Biochemist: The target is a GCN5-related N-acetyltransferase from Prochlorococcus.

Target sequence: MQDGRCNNKQLSRLMIHELNTPSELNEAYGLIRHLHPKLGKADFISRLGLQRNDHGYVLLGLFQDLNPTDQKQLSSLAVLAGYRLASSLSLGTYFYLGDLVTNPTYQGQGLAVQMLRYLEAIARDAGCRQIHLDAGVERFGAHRFYAKQGFNIVFHHFAKELG

Starting minibinder: MTEAEKKVAAKLKEIRKLIKEMKKGGLSIKKQMEAHRLLHEIKDIAQENKLSPELLKEIQKVIKEYMDFVEANQ

Structural biologist: All structures and outcomes here are computed predictions, not measurements.

Biochemist: Briefly: Gln32Leu, Asn49His and Ile63Phe in the binder, and predicted binding?

Structural biologist: Ile63 rests on the target's Pro68, Asn49 grazes its Gln71, and Gln32 has no steady partner. Predicted binding is greatly impaired, so the starting design remains our reference. The variant cannot be placed reliably on the target, and no single mutation can be blamed.

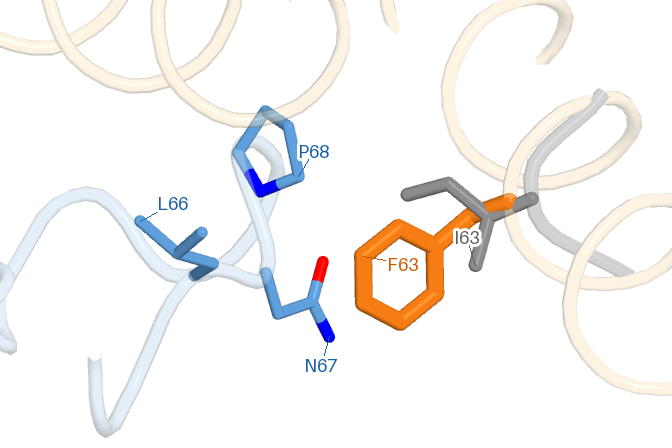
Ile63Phe overlaid on the reference pose near target Leu66, Asn67 and Pro68, with the old side chain gray, the new orange and the target blue. Each close-up shows one of several predicted models, with close polar atoms joined by dashes; the text goes by what most predictions agree on, which may be fewer bonds.

Biochemist: Before I order Met33Ala, Ile42Arg and Lys43His, is the combination expected to hurt binding?

Structural biologist: Met33 touches target Ile16, His17 and Tyr118, and Ile42 touches target Pro68. Lys43 hydrogen-bonds to the target's loop backbone at Asp65, Asn67, Asp70 and Gln73. Yes, predicted binding suffers badly. No dependable pose emerges, perhaps because packing and hydrogen bonding are disturbed together.

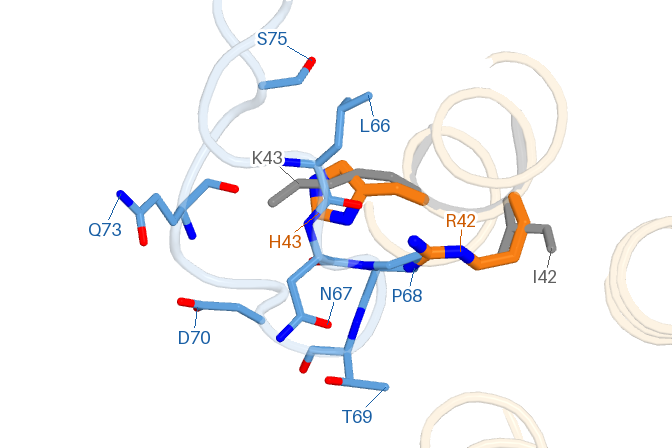
Lys43His and Ile42Arg overlaid on the reference pose near target Asn67, Pro68 and Gln73.

Biochemist: Is the variant with only Lys43Met predicted to bind worse?

Structural biologist: Besides those hydrogen bonds, Lys43 lies against target Leu66, Pro68, Leu74 and Ser75. Yes, it is predicted to bind far worse, and its placement is uncertain. Methionine keeps a long side chain but cannot donate hydrogen bonds to backbone carbonyls, suggesting that lysine's charged tip matters.

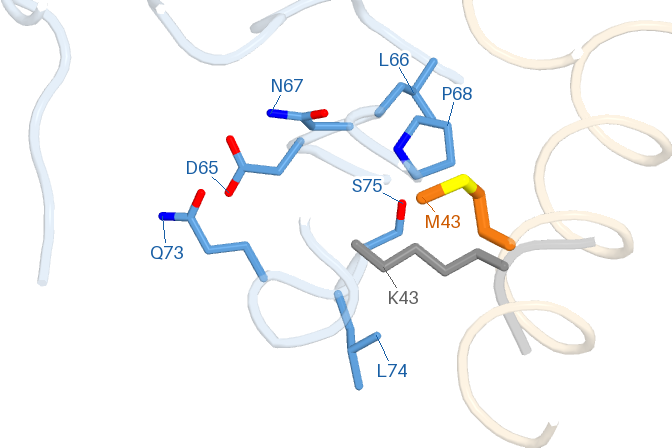
Lys43Met beside target Asp65, Asn67, Pro68 and Gln73.

Biochemist: Would you expect Met67Phe to destabilise the complex?

Structural biologist: Met67, on the binder's third helix, only brushes target Met15. No, the complex is predicted to be stabilised, and this becomes the reference. Phe67 lies against target Arg13 and Met15, its broad ring probably covering them better. Elsewhere, binder Leu39 reaches target Pro68, and binder Gln60 hydrogen-bonds to target Thr69.

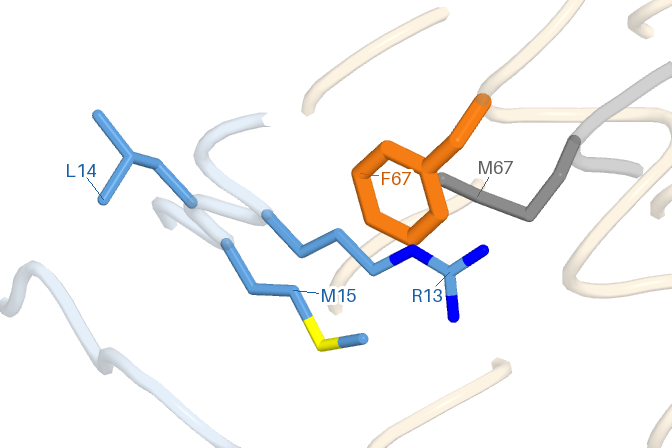
Met67Phe beside target Arg13, Leu14 and Met15.

Biochemist: True or false: His36Met with Lys43Val would cost some predicted binding.

Structural biologist: On the binder's second helix, His36 touches target Met15 and hydrogen-bonds to the backbone of target Ile16, while Lys43 holds the loop. True, the predicted loss is large. There is no trustworthy pose, plausibly because neither new side chain can replace those hydrogen bonds.

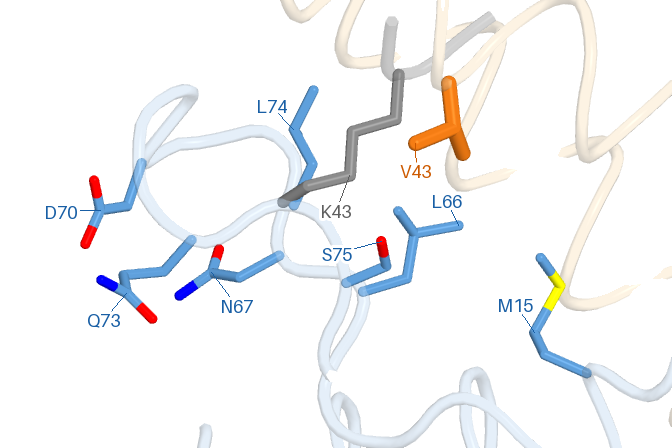
Lys43Val beside target Leu66, Asn67 and Gln73.

Biochemist: What does Glu71Asp do to modelled binding?

Structural biologist: Glu71, near the end of the third helix, skims target Ser12. Predicted binding holds steady, and the reference stays. Asp71 just grazes target Lys9, so shortening this acid seems to trade one marginal contact for another.

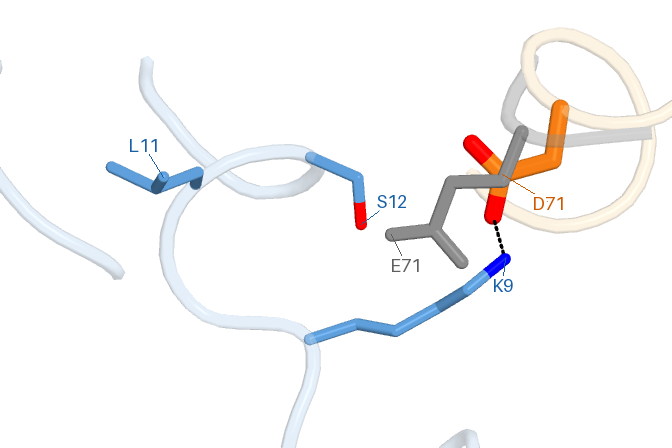
Glu71Asp beside target Lys9, Leu11 and Ser12.

Biochemist: Briefly: His40Tyr plus Leu51Val, and computed binding?

Structural biologist: His40 hydrogen-bonds to the target's His17 and Ser75 and touches its Phe63 and Leu66. Leu51, in a binder loop, brushes target Gln71. The pair impairs predicted binding. Tyr40 still fits against the target but makes neither hydrogen bond, and binder Lys43 loses target Asn67. The bulkier ring may be responsible, though Val51 also loses its faint contact.

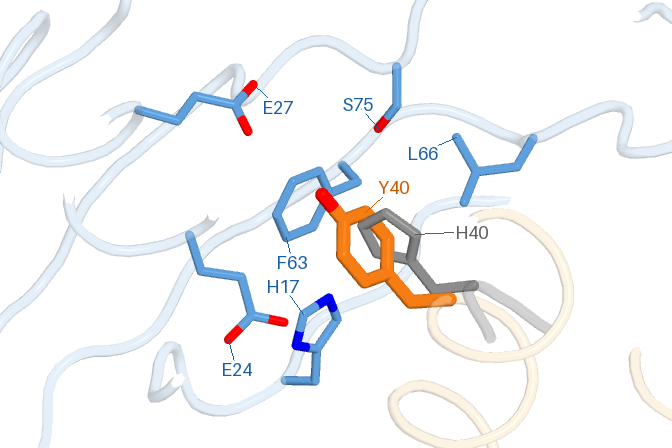
His40Tyr beside target His17, Glu24, Phe63 and Ser75.

Biochemist: Before Gln47Asn with Phe67Met goes on the order sheet, is it predicted to hurt binding?

Structural biologist: Gln47 touches the target's Gln71 and hydrogen-bonds to its Gln73 backbone; Phe67 covers target Arg13 and Met15. Yes, modelled binding suffers. The shorter Asn47 touches target Leu74 without that hydrogen bond, and Met67 shifts to target Ser12. Either loss could contribute.

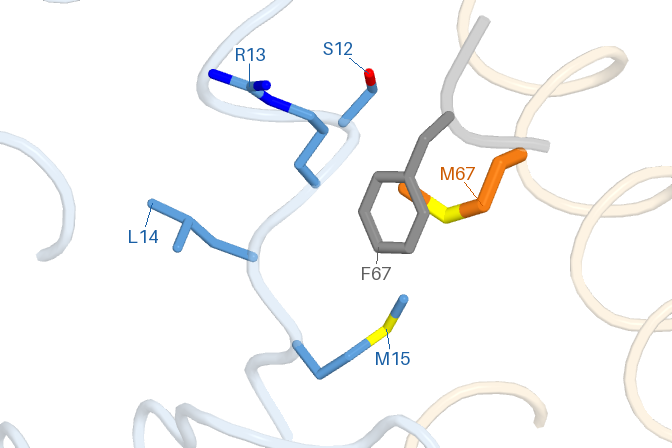
Phe67Met beside target Ser12, Arg13 and Met15.

Biochemist: Is the Gln32Met, Asn49Tyr and Phe67Leu variant expected to bind worse?

Structural biologist: Gln32 grazes target Tyr118, Asn49's backbone hydrogen-bonds to target Gln71, and Phe67 sits on target Arg13 and Met15. Yes, far worse in the prediction. Losing the ring may contribute, but without a reliable pose the contacts cannot tell us.

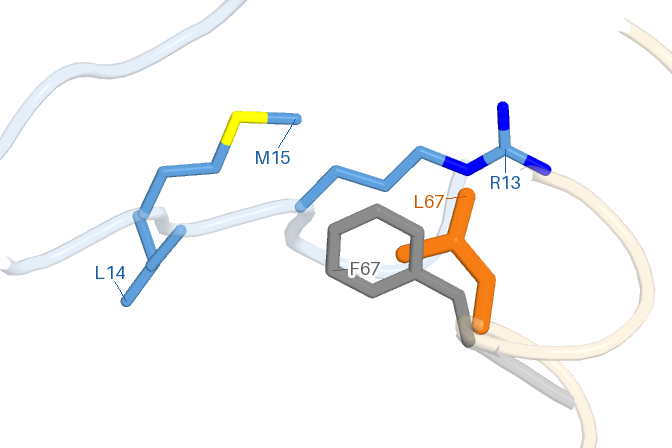
Phe67Leu overlaid on the reference pose near target Arg13 and Met15.

Biochemist: Would you expect His36Tyr alone to destabilise the complex?

Structural biologist: His36 meets a target strand, touching Met15 and hydrogen-bonding to the Ile16 backbone. Yes, the complex is predicted to be strongly destabilised, with no convincing arrangement. Tyrosine is probably too long to put its polar group where histidine's sits.

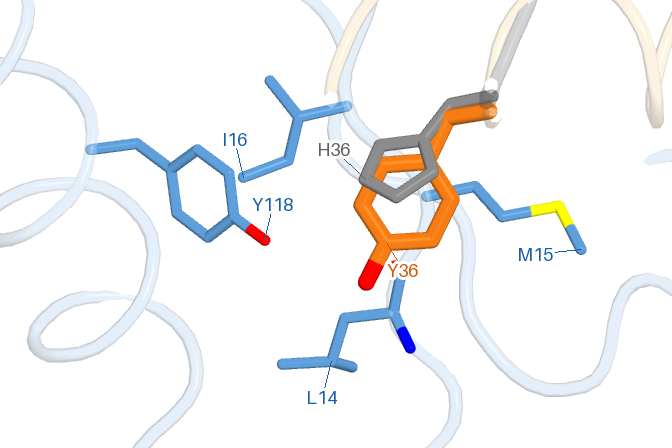
His36Tyr overlaid on the reference pose near target Met15, Ile16 and Tyr118.

Biochemist: True or false: Leu56Gln would cost some modelled binding.

Structural biologist: Leu56, on the third helix, leans on target Thr69. False; predicted binding is retained, and the reference is unchanged. Gln56 hardly reaches that threonine, suggesting the contact contributes little.

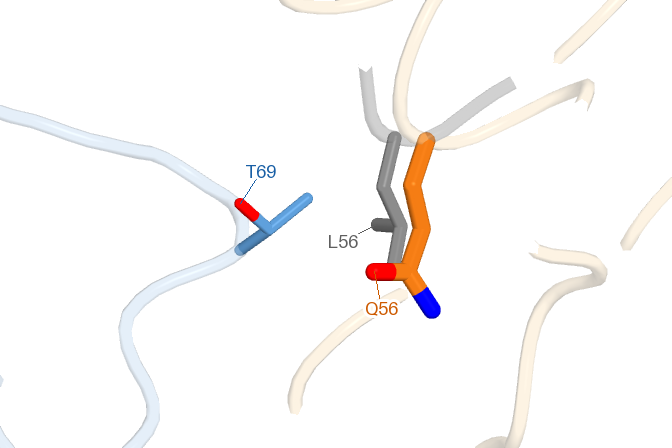
Leu56Gln beside target Thr69.

Biochemist: What do Gln60Lys and Lys64Asp together do to computed binding?

Structural biologist: Gln60 hydrogen-bonds to target Thr69, while Lys64, one helical turn along, has no steady partner. They strengthen predicted binding, giving a new reference. Lys60 lets go of the target, but Asp64 forms a salt bridge with target Arg13. Swapping positive for negative near arginine plausibly helps, though neither mutation is isolated.

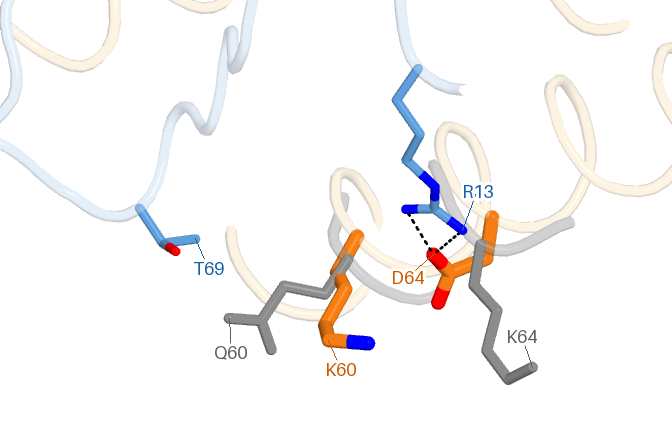
Gln60Lys and Lys64Asp with target Arg13 and Thr69.

Biochemist: Briefly: Leu39Phe and modelled binding?

Structural biologist: Leu39, on the second helix, touches target Met15. No real effect is predicted, so leucine stays. Phe39 reaches both Met15 and Pro68 on the target; the contacts don't explain why the extra packing brings no gain.

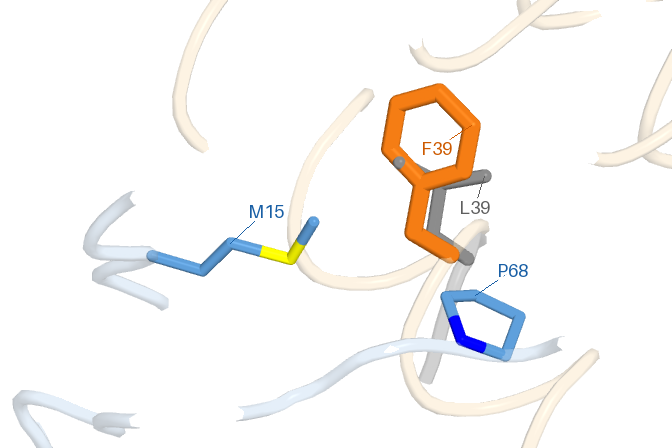
Leu39Phe beside target Met15 and Pro68.

Biochemist: Before I order Leu39Phe with Ile63Tyr and Phe67Gln, is that set expected to hurt binding?

Structural biologist: Leu39 touches target Met15, Ile63 target Pro68, and Phe67 target Arg13 and Met15. Yes, computed binding suffers. Tyr63 spans target Met15, Asn67 and Pro68, and Phe39 meets that proline, but Gln67 makes only glancing contacts and binder Asp64 loses its salt bridge. Since Leu39Phe alone is neutral, a looser hold around target Arg13 is a plausible cause.

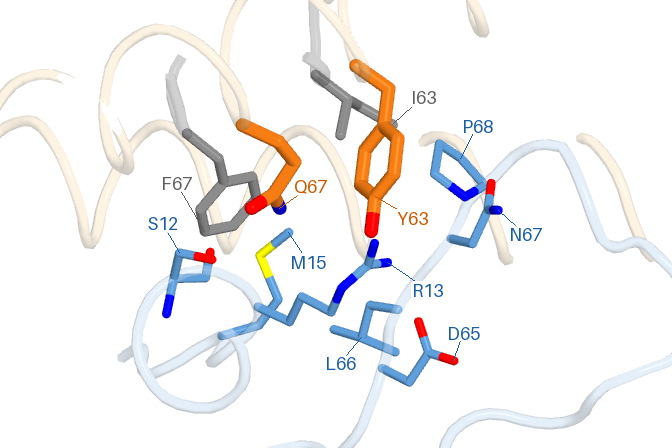
Ile63Tyr and Phe67Gln with target Arg13, Met15, Asn67 and Pro68.

Biochemist: Is the Leu39Val, Lys60Gln and Ile63Tyr variant predicted to bind worse?

Structural biologist: Leu39 rests on target Met15 and Ile63 on target Pro68, while Lys60 has no lasting contact. No, it is predicted to bind better and becomes the reference. Val39 meets target Met15, Leu66 and Pro68; Gln60 hydrogen-bonds to target Asn67 and Thr69; Tyr63 covers target Arg13, Met15, Asn67 and Pro68. With binder Phe67 retained, the three together seem to bridge the target's strand and loop better.

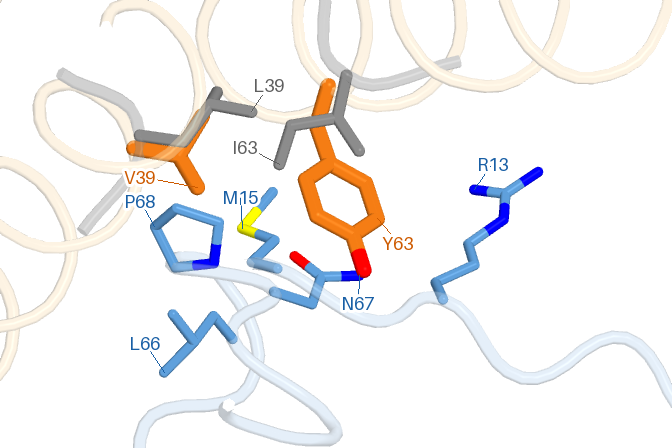
Ile63Tyr and Leu39Val with target Arg13, Met15, Leu66 and Pro68.

Biochemist: Would you expect Ala46His with Phe67Met to destabilise the complex?

Structural biologist: Ala46's backbone hydrogen-bonds to target Gln71, and Phe67 still covers target Arg13 and Met15. Yes, destabilisation is predicted. His46 adds hydrogen bonds to the target's Gln71 and Pro68 backbone, and Met67 keeps the ring's partners. However, binder Lys30 loses a salt bridge to target Asp125, and binder Gln60 its bond to target Asn67. The cause is unclear, though methionine at position 67 also trails phenylalanine when compared alone.

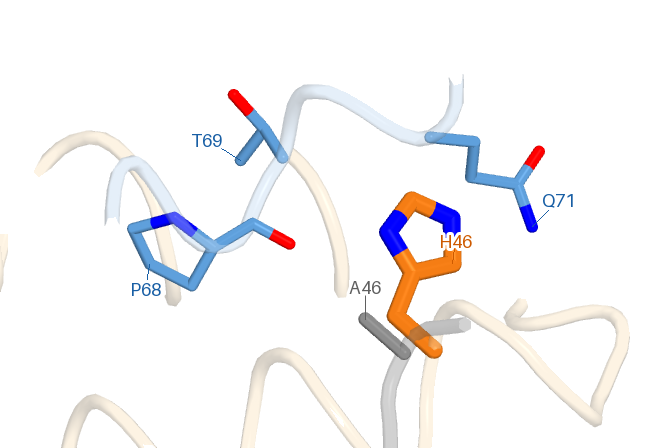
Ala46His beside target Pro68, Thr69 and Gln71.

Biochemist: True or false: Lys43Leu, Tyr63His and Phe67Gln would cost some predicted binding.

Structural biologist: Lys43 bonds to the target backbone at Asn67, Asp70 and Gln73, while Tyr63 and Phe67 share target Arg13 and Met15. True, much of the predicted binding is lost. Leu43 touches the loop without hydrogen bonds, His63 keeps only target Pro68, and Gln67 bonds to the backbone of target Ser12. Binder Asp64's salt bridge also goes, so several losses probably add up.

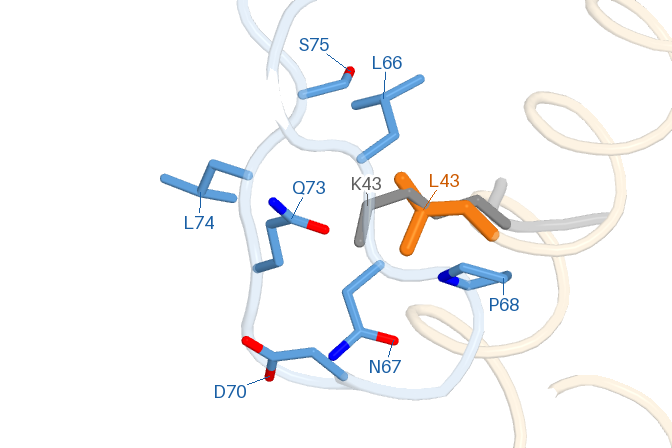
Lys43Leu beside target Leu66, Asn67, Pro68, Asp70 and Gln73.

Biochemist: Which design comes out best overall?

Structural biologist: The one carrying Leu39Val, Ile63Tyr, Lys64Asp and Met67Phe, with position 60 back at glutamine. It is predicted to bind far better than the start, with a confidently modelled interface.

Final sequence: MTEAEKKVAAKLKEIRKLIKEMKKGGLSIKKQMEAHRLVHEIKDIAQENKLSPELLKEIQKVYDEYFDFVEANQ

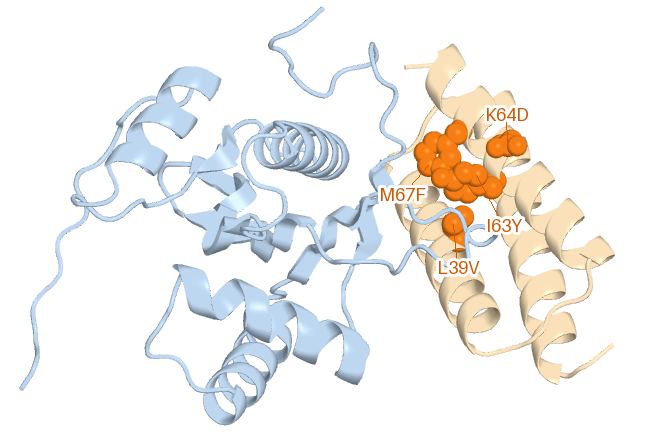
The final complex, with the target pale blue, the binder pale orange and side chains that differ from the start as orange spheres.

Biochemist: So what does this target want from a binder?

Structural biologist: On the binder's second helix, the predictions favor precise polar contacts: Lys43 for the target's loop backbone, His36 for its strand at Ile16 and, less certainly, His40 for its His17. Nonpolar packing surrounds these, with binder Ile29 and Met33 against the target helix around Ile122, and binder Val39 and Ile42 against target Pro68.

On the third helix, they favor aromatic Phe67 over target Arg13 and Met15. They also favor aromatic Tyr63 alongside it, acidic Asp64 facing that arginine, and Gln60 hydrogen-bonding to the loop, although these, like Val39, are supported only in combinations.

The predictions argue against nonpolar replacements at binder position 43, tyrosine at 36 and probably 40, and giving up the ring at 67. Positions 56 and 71 tolerate the mutations tried, and extra bulk at 39 brings no expected gain by itself.